Stepwise mutation of a nanobody against a Dysgonomonas A/B barrel protein

The target is a stress-response A/B barrel domain-containing protein from Dysgonomonas, and the sequence used may be just one domain of it. The binding site combines a helical stretch, bearing both hydrophobic and charged side chains, with a strand whose backbone is available for hydrogen bonding.

Target sequence: MKNLILLILLFLPLYACSDKSKQEKKEAESTNTNIRHVVVFNLKHELDDPKTAKFLEEGKERLTAIPEVKNFQVFRQVSKKTNFNFCFYMEFADSTAYKTYNDNPEHVKFVKERWETEVSDFMEIDLENYK

The binder is a nanobody of 125 residues, which starts as: QVQLVESGGGSVQAGGSLRLSCAASGSTSSIYAMGWFRQAPGKEREGVAALQVDGPYTYYANSVKGRFTVSLDNAKNTVYLQMNSLKPEDTALYYCAALTLAIGKFGRAELYNYWGQGTQVTVSA

Folding the sequences together gives this model.
């Protein structure tokens, strides 16, 4: 339904230490601060145009190279409930990491060079654990 | 709710410059993008320039690219439109608008939820 938590939580291993309760609490709090950034979009290119595949591949390569970006994935949107064809999915450790990504020169460059010229419409959805 | 108040309109001769300001107040954390629209007499309202509040996306109409610059002062919740090399064709009532849906169609007036009352810009030959 709306539970993105089930899909993409990074599980950190427990470290051996003298305070197991404190360690478990820290790890749970770390995983609960993750931000999931979902962008559904259409391209100006036809679905079978080689430029479509090139855009998706280059977007993945360039955006994944940004250090704050975790678990980057490209999806085809398959529901008839919306008119968007594609999705970029990524995660950030927290809101600071997300802001650092937003301001990153390589992200800004990709937006100006490729996104603004080749994307016809898009919608951004940012998610965190409910609790 | 969001309130938008424009200022900075006026009359100038062709080739001149003006800077419009739009102060946002109220529920400003809900704003995804802010933009400038204009309406000349007998014309439809058209997008001029817009920016994403918390990200890199911008929009400029082709007719203003290179002459107009939109910018944001987050501390004051104020968006600006710097208009250089003004032409008589830029004469219009200029509106500030705020978009609360995270949809990347910044030039589409029908998607904007909040509007200012407008400030007149008149450019004489």
């Amino acid at each position: 339904m709306k539970n993105l938590i089930l899909l993409i939580l990074l599980f950190l291993p427990l470290y051996a230490c003298s305070d197991k309760s404190k360690q478990e609490k820290k790890e749970a709090e770390s995983t609960n601060t993750n931000i999931r950034h979902v962008v559904v979009f259409n391209l100006k290119h036809e679905l079978d145009d080689p430029k479509t595949a090139k855009f998706l591949e280059e977007g993945k390569e360039r955006l994944t190279a940004i250090p704050e970006v975790k678990n980057f994935q490209v999806f085809r949107q398959v529901s008839k409930k919306t008119n968007f064809n594609f999705c970029f999915y990524m995660e950030f450790a927290d809101s600071t990491a997300y802001k650092t990504y937003n301001d990153n020169p390589e992200h800004v460059k990709f937006v100006k060079e490729r996104w603004e010229t080749e994307v016809s419409d898009f919608m951004e959805i940012d998610l965190e654990n409910y609790k | 709710q969001v309130q938008l108040v424009e200022s900075g309109g006026g009359s100038v001769q062709a080739g001149g410059s003006l800077r419009l300001s739009c102060a946002a107040s109220g529920s400003t954390s809900s704003i995804y993008a802010m933009g400038w629209f204009r309406q000349a007499p007998g014309k439809e309202r058209e997008g001029v320039a817009a920016l994403q509040v918390d990200g890199p996306y911008t929009y400029y109409a082709n007719s203003v690219k290179g002459r107009f610059t939109v910018s944001l002062d987050n501390a004051k919740n104020t968006v600006y439109l710097q208009m250089n090399s003004l032409k008589p064709e830029d004469t219009a009532l200029y509106y500030c608008a705020a978009l609360t849906l995270a949809i990347g169609k910044f030039g589409r007036a029908e998607l904007y939820n909040y509007w200012g009352q407008g400030t007149q810009v008149t450019v004489s030959a």

All structures and binding effects described here come from computation, not from laboratory measurement. Residues are numbered sequentially along each chain, without an antibody numbering scheme.

In the starting model, the binder's CDR2 loop lies against the target's helical stretch, while CDR3 pairs with the strand around Phe122. Binder residues Tyr32, Gln52 and Ala102 converge on the target's Glu124. Each step below mutates the binder and is compared with the incumbent, the best design so far.

The first step puts proline in place of Tyr57, which is predicted to have essentially no effect on binding. This CDR2 tyrosine rests on the target's Val111, Trp115 and Phe122, and proline keeps the valine and phenylalanine contacts. The binder's Lys105 also loses its salt bridge to the target's Asp121. A large ring at 57 seems optional, and the starting design remains the incumbent.

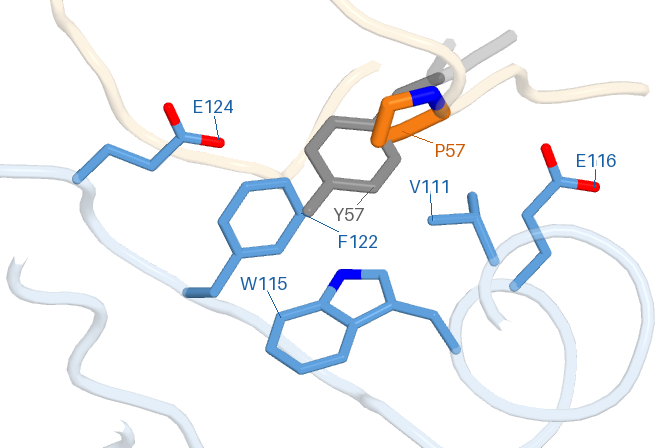
Proline in place of Tyr57 near target Val111, Trp115 and Phe122, with the old side chain gray, the new one orange and target residues blue. These views use one predicted model apiece and draw its polar contacts as dashes; the text goes by what most predictions agree on, which may be fewer bonds.

With serine in place of Arg108, predicted binding is enhanced. Neither residue at this CDR3 position touches the target steadily, and the binder's Lys105 again loses its salt bridge, so the contacts do not explain the gain. Serine is carried forward.

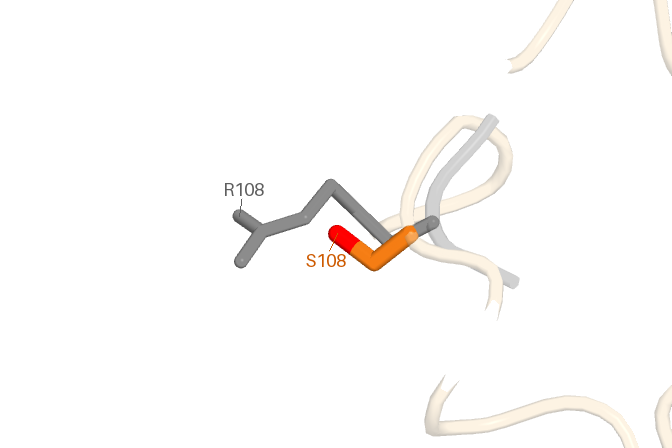
Serine in place of Arg108, with no target residue close enough to be drawn.

Relative to the incumbent, alanine in place of Gly104 seems to disfavor the modelled complex. Both residues form a backbone hydrogen bond with the target's Phe122, and alanine also packs against it. An added contact need not help: the methyl group may crowd the paired backbones or restrict a conformation that glycine adopts easily. Glycine stays.

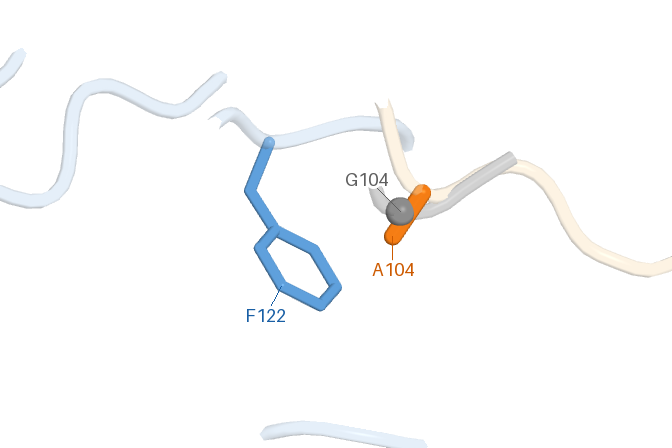
Alanine in place of Gly104, beside target Phe122.

Valine in place of Lys105 is a probable large impairment in the prediction. The CDR3 lysine lies against the target's Asp121, whereas the valine variant cannot be placed on the target reliably. Since the salt bridge is already gone, lysine's long, flexible chain or general positive charge may be what matters. The mutation is dropped.

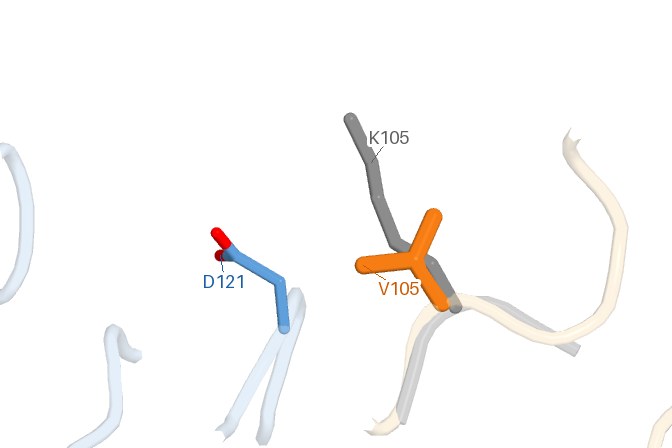
Valine in place of Lys105, with target Asp121.

Leucine in place of Pro56, together with tryptophan in place of Tyr57, is computed to be strongly unfavorable for binding. The proline nestles against the target's His107, Val108 and Val111, and its backbone hydrogen bonds to Lys112. The variant has no dependable binding geometry. Extra bulk or lost loop rigidity could be responsible, but neither mutation can be singled out, and both are discarded.

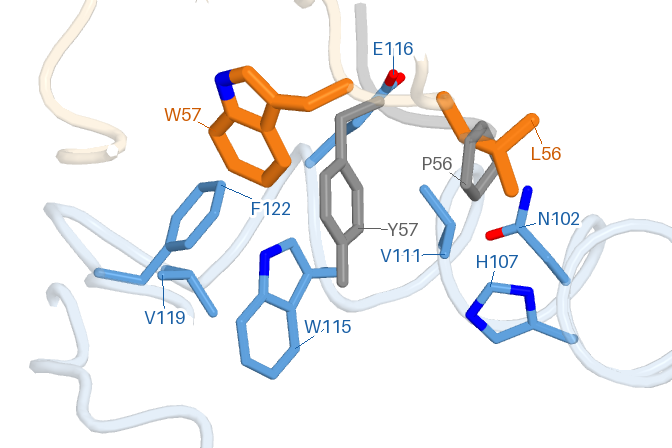
Leucine in place of Pro56 and tryptophan in place of Tyr57, near target His107, Val111, Trp115 and Phe122.

The form with phenylalanine in place of Tyr57 and methionine in place of Ala102 is expected to grip the target less tightly. Phenylalanine preserves the tyrosine's packing. Methionine loses alanine's backbone hydrogen bond to the target's Glu124 and only grazes that residue and Met123. This points to methionine, although the step does not isolate it. The incumbent stands.

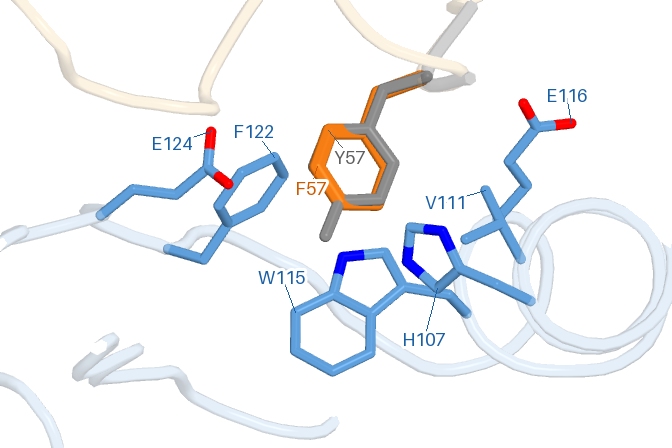
Phenylalanine in place of Tyr57, with target Val111, Trp115 and Phe122.

When introduced together, serine in place of Ala102 and tyrosine in place of Ile103 improve predicted binding. Serine keeps the backbone pairing with the target's Glu124 and adds a hydrogen bond to that residue's backbone. Where isoleucine touches the target's Met123, tyrosine spreads across Phe84, Asp121, Phe122 and Met123 and hydrogen bonds to Asp121. Either mutation could account for the gain, and both enter the incumbent.

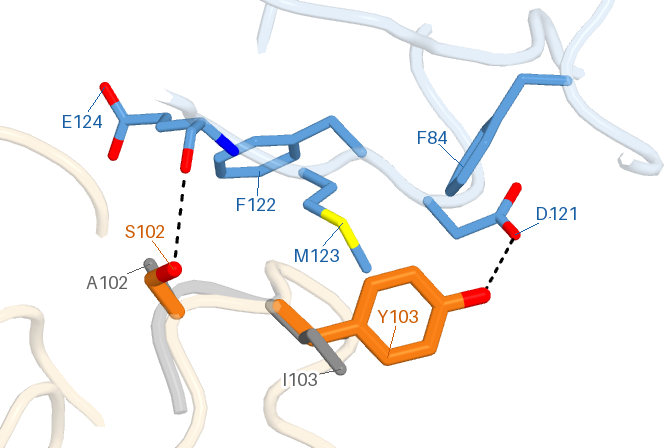
Serine in place of Ala102 and tyrosine in place of Ile103, with target Phe84, Asp121, Met123 and Glu124.

With serine in place of the new Tyr103, computed binding is about unaltered. The ring's packing disappears, but a hydrogen bond to the target's Asp121 survives. Nearby, binder Gly104 gains a bond to Asp121, and binder Ser102 gives up its backbone pairing with Glu124 while touching Met123. The ring therefore seems dispensable, perhaps because the loop can adjust. With nothing gained, tyrosine stays.

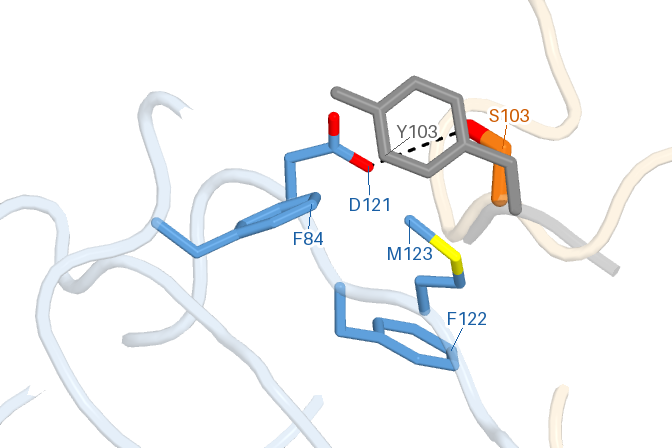
Serine in place of Tyr103, with target Phe84, Asp121, Phe122 and Met123.

Threonine in place of Tyr57, combined with tyrosine in place of Thr58, appears to leave the modelled complex about as favorable as before. Position 57 now touches only the target's Val111. Position 58 loses its side-chain hydrogen bonds to the target's Lys112 and Glu116 but keeps its backbone bond to Glu116. Binder Pro56 and Ser102 also lose hydrogen bonds. The contacts do not explain why this costs so little, and the incumbent is unchanged.

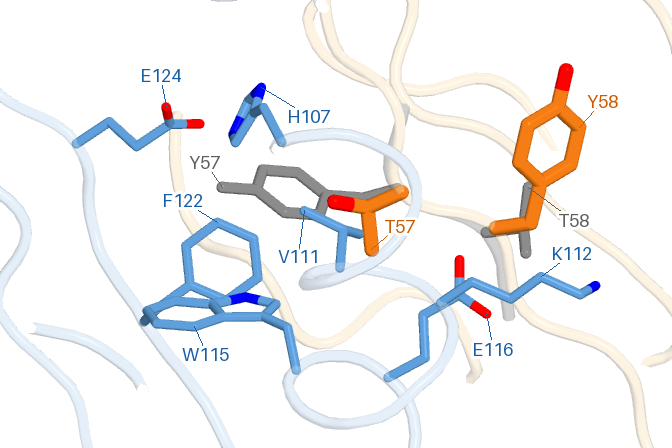
Threonine in place of Tyr57 and tyrosine in place of Thr58, near target Val111, Lys112, Trp115 and Glu116.

Lysine in place of Gln52 is a probable improvement, according to the model. The CDR2 glutamine's hydrogen bond to the target's Glu124 becomes a salt bridge. A positive charge plausibly suits this carboxylate better than a neutral amide does, and lysine is carried forward.

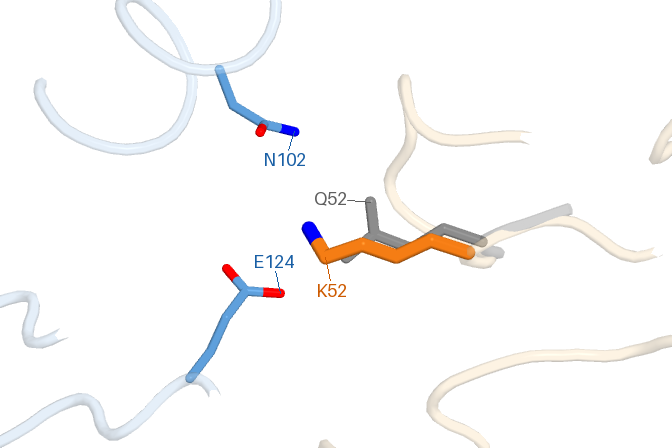
Lysine in place of Gln52, with target Asn102 and Glu124.

Glutamate in place of Thr58 is predicted to be neutral for binding. It trades threonine's side-chain hydrogen bonds for a salt bridge with the target's Lys112 and keeps the backbone bond to Glu116. Meanwhile, binder Pro56 loses its bond to Lys112, so gains and losses may cancel. Threonine is retained at this step.

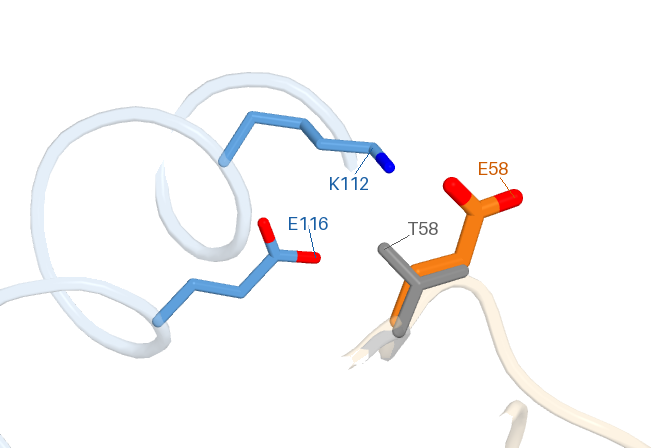
Glutamate in place of Thr58, with target Lys112 and Glu116.

The form with phenylalanine in place of Tyr57, glutamate in place of Thr58, proline in place of Ala109 and tryptophan in place of Tyr112 is predicted to grip the target more tightly. Like the tyrosine, phenylalanine packs against the target's Val111, Trp115, Glu116 and Phe122, and glutamate again pairs with Lys112. The two CDR3 positions make no lasting target contact before or after. Glutamate alone is neutral, so the gain presumably needs at least one other mutation, possibly acting through loop shape. All four are adopted.

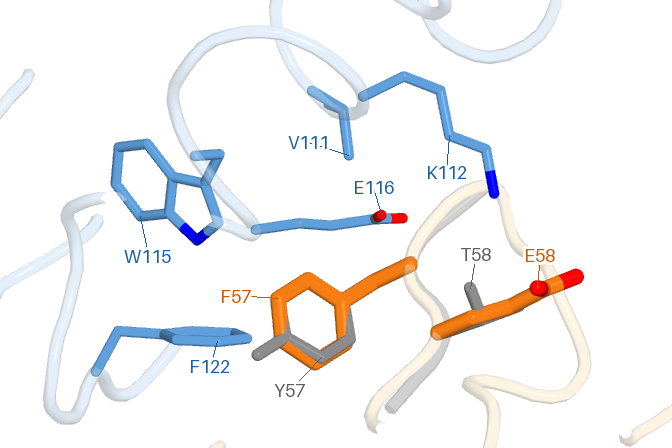
Phenylalanine in place of Tyr57 and glutamate in place of Thr58, with target Val111, Lys112, Trp115, Glu116 and Phe122.

When introduced into this binder, histidine in place of Tyr32 and methionine in place of Ser102 severely impair predicted binding. The CDR1 tyrosine packs against and hydrogen bonds to the target's Glu124, while histidine makes no steady contact. Methionine keeps the backbone pairing and touches the target's Phe122 and Glu124, but lacks serine's extra bond. Binder Gly55 also loses its bond to the target's Asn102, and binder Tyr103 its packing on Asp121. Either mutation may contribute, and neither is kept.

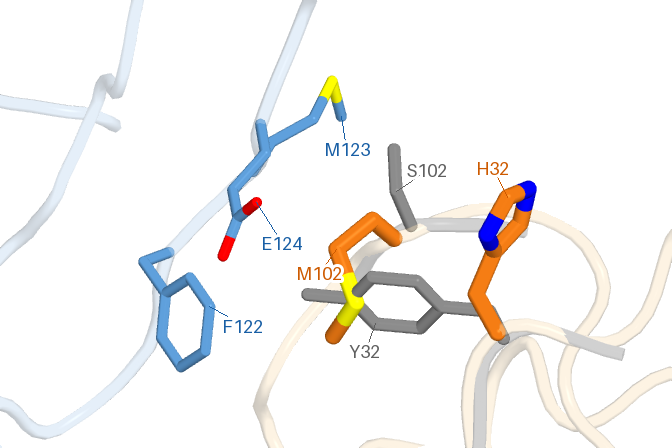
Histidine in place of Tyr32 and methionine in place of Ser102, with target Phe122, Met123 and Glu124.

With lysine in place of Tyr32, modelled binding is greatly reduced. Despite its charge, lysine fails to engage the target's Glu124. Binder Gly55 and Ser102 each lose a hydrogen bond, and new packing of binder Lys52 on the target's Phe122 does not compensate. Tyrosine's shape and hydroxyl probably suit this spot in a way that neither lysine nor histidine reproduces, and it stays.

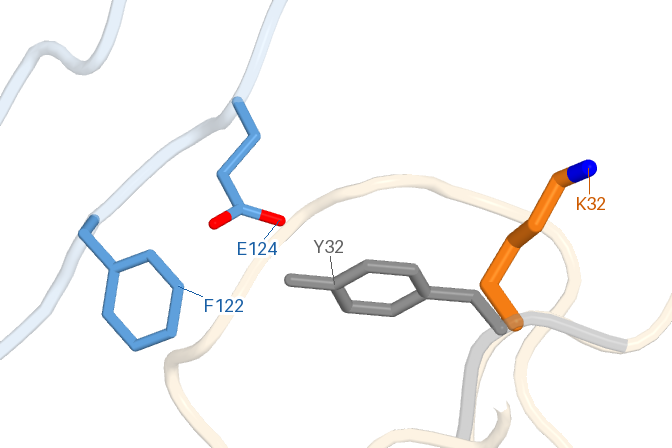
Lysine in place of Tyr32, with target Phe122 and Glu124.

Relative to the incumbent, arginine in place of Gly55 is computed to disfavor complex formation strongly. The glycine's backbone hydrogen bond to the target's Asn102 gives way to packing alone, and binder Tyr103 slips off the target's Asp121. This part of CDR2 may need glycine's small size or backbone freedom. Arginine is rejected.

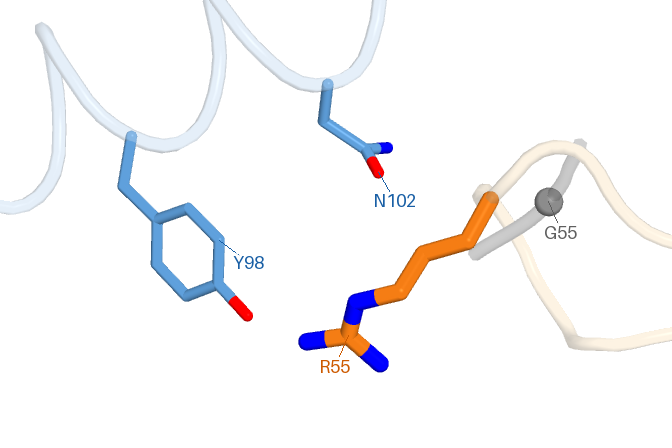
Arginine in place of Gly55, with target Tyr98 and Asn102.

Tyrosine in place of Ser102 is a probable impairment of predicted binding. Backbone pairing with the target's Glu124 persists, but serine's additional hydrogen bond is lost and the ring gains no packing. Both methionine variants also fare worse, which suggests that bulk is unwelcome here. Serine remains.

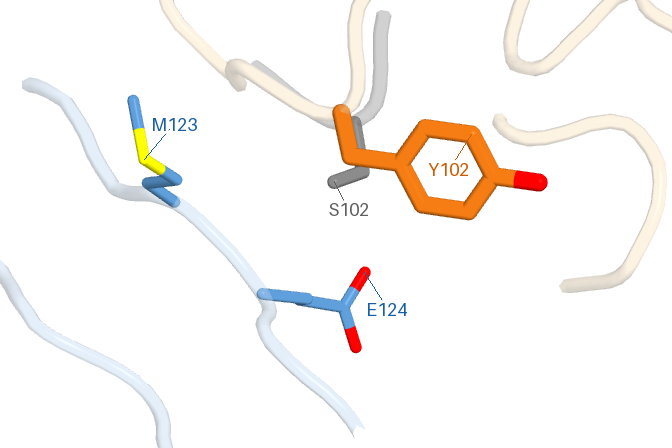
Tyrosine in place of Ser102, with target Met123 and Glu124.

The best design overall carries Lys52, Phe57, Glu58, Ser102, Tyr103, Ser108, Pro109 and Trp112. It is predicted to bind far better than the starting nanobody, with a confidently modelled interface.

Final sequence: QVQLVESGGGSVQAGGSLRLSCAASGSTSSIYAMGWFRQAPGKEREGVAALKVDGPFEYYANSVKGRFTVSLDNAKNTVYLQMNSLKPEDTALYYCAALTLSYGKFGSPELWNYWGQGTQVTVSA

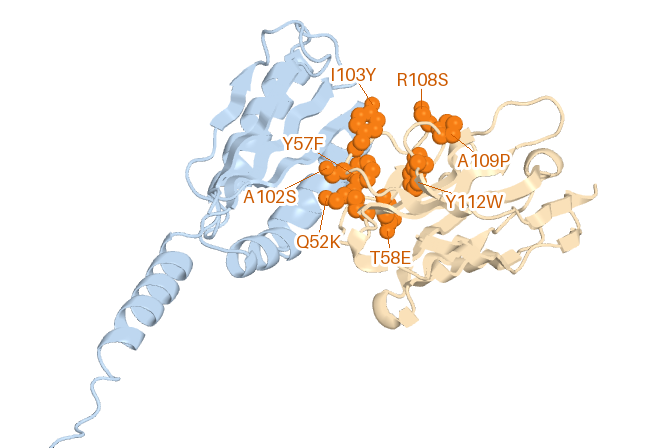
The final complex, with the target pale blue, the binder pale orange and side chains that differ from the start as orange spheres.

For this target, the predictions favor surrounding its Glu124 with a tyrosine at binder position 32, a lysine at 52 and a small residue such as serine at 102. Along the target's strand, they favor Gly104 for backbone pairing with Phe122 and Lys105 beside Asp121. Position 103 accepts either tyrosine or serine.

On the helical side, the predictions support keeping the binder's Asp54 and Gly55, whose backbones bond to the target's Asn102, and Pro56, which packs against the helix. Positions 57 and 58 are more tolerant, with phenylalanine covering the hydrophobic patch and glutamate meeting the target's Lys112 in the best design. Changes away from the contact surface, such as serine at binder position 108, can also help. The predictions argue against adding side chains at either glycine, bulk at 102, valine at 105, replacing Tyr32, and enlarging 56 and 57 together.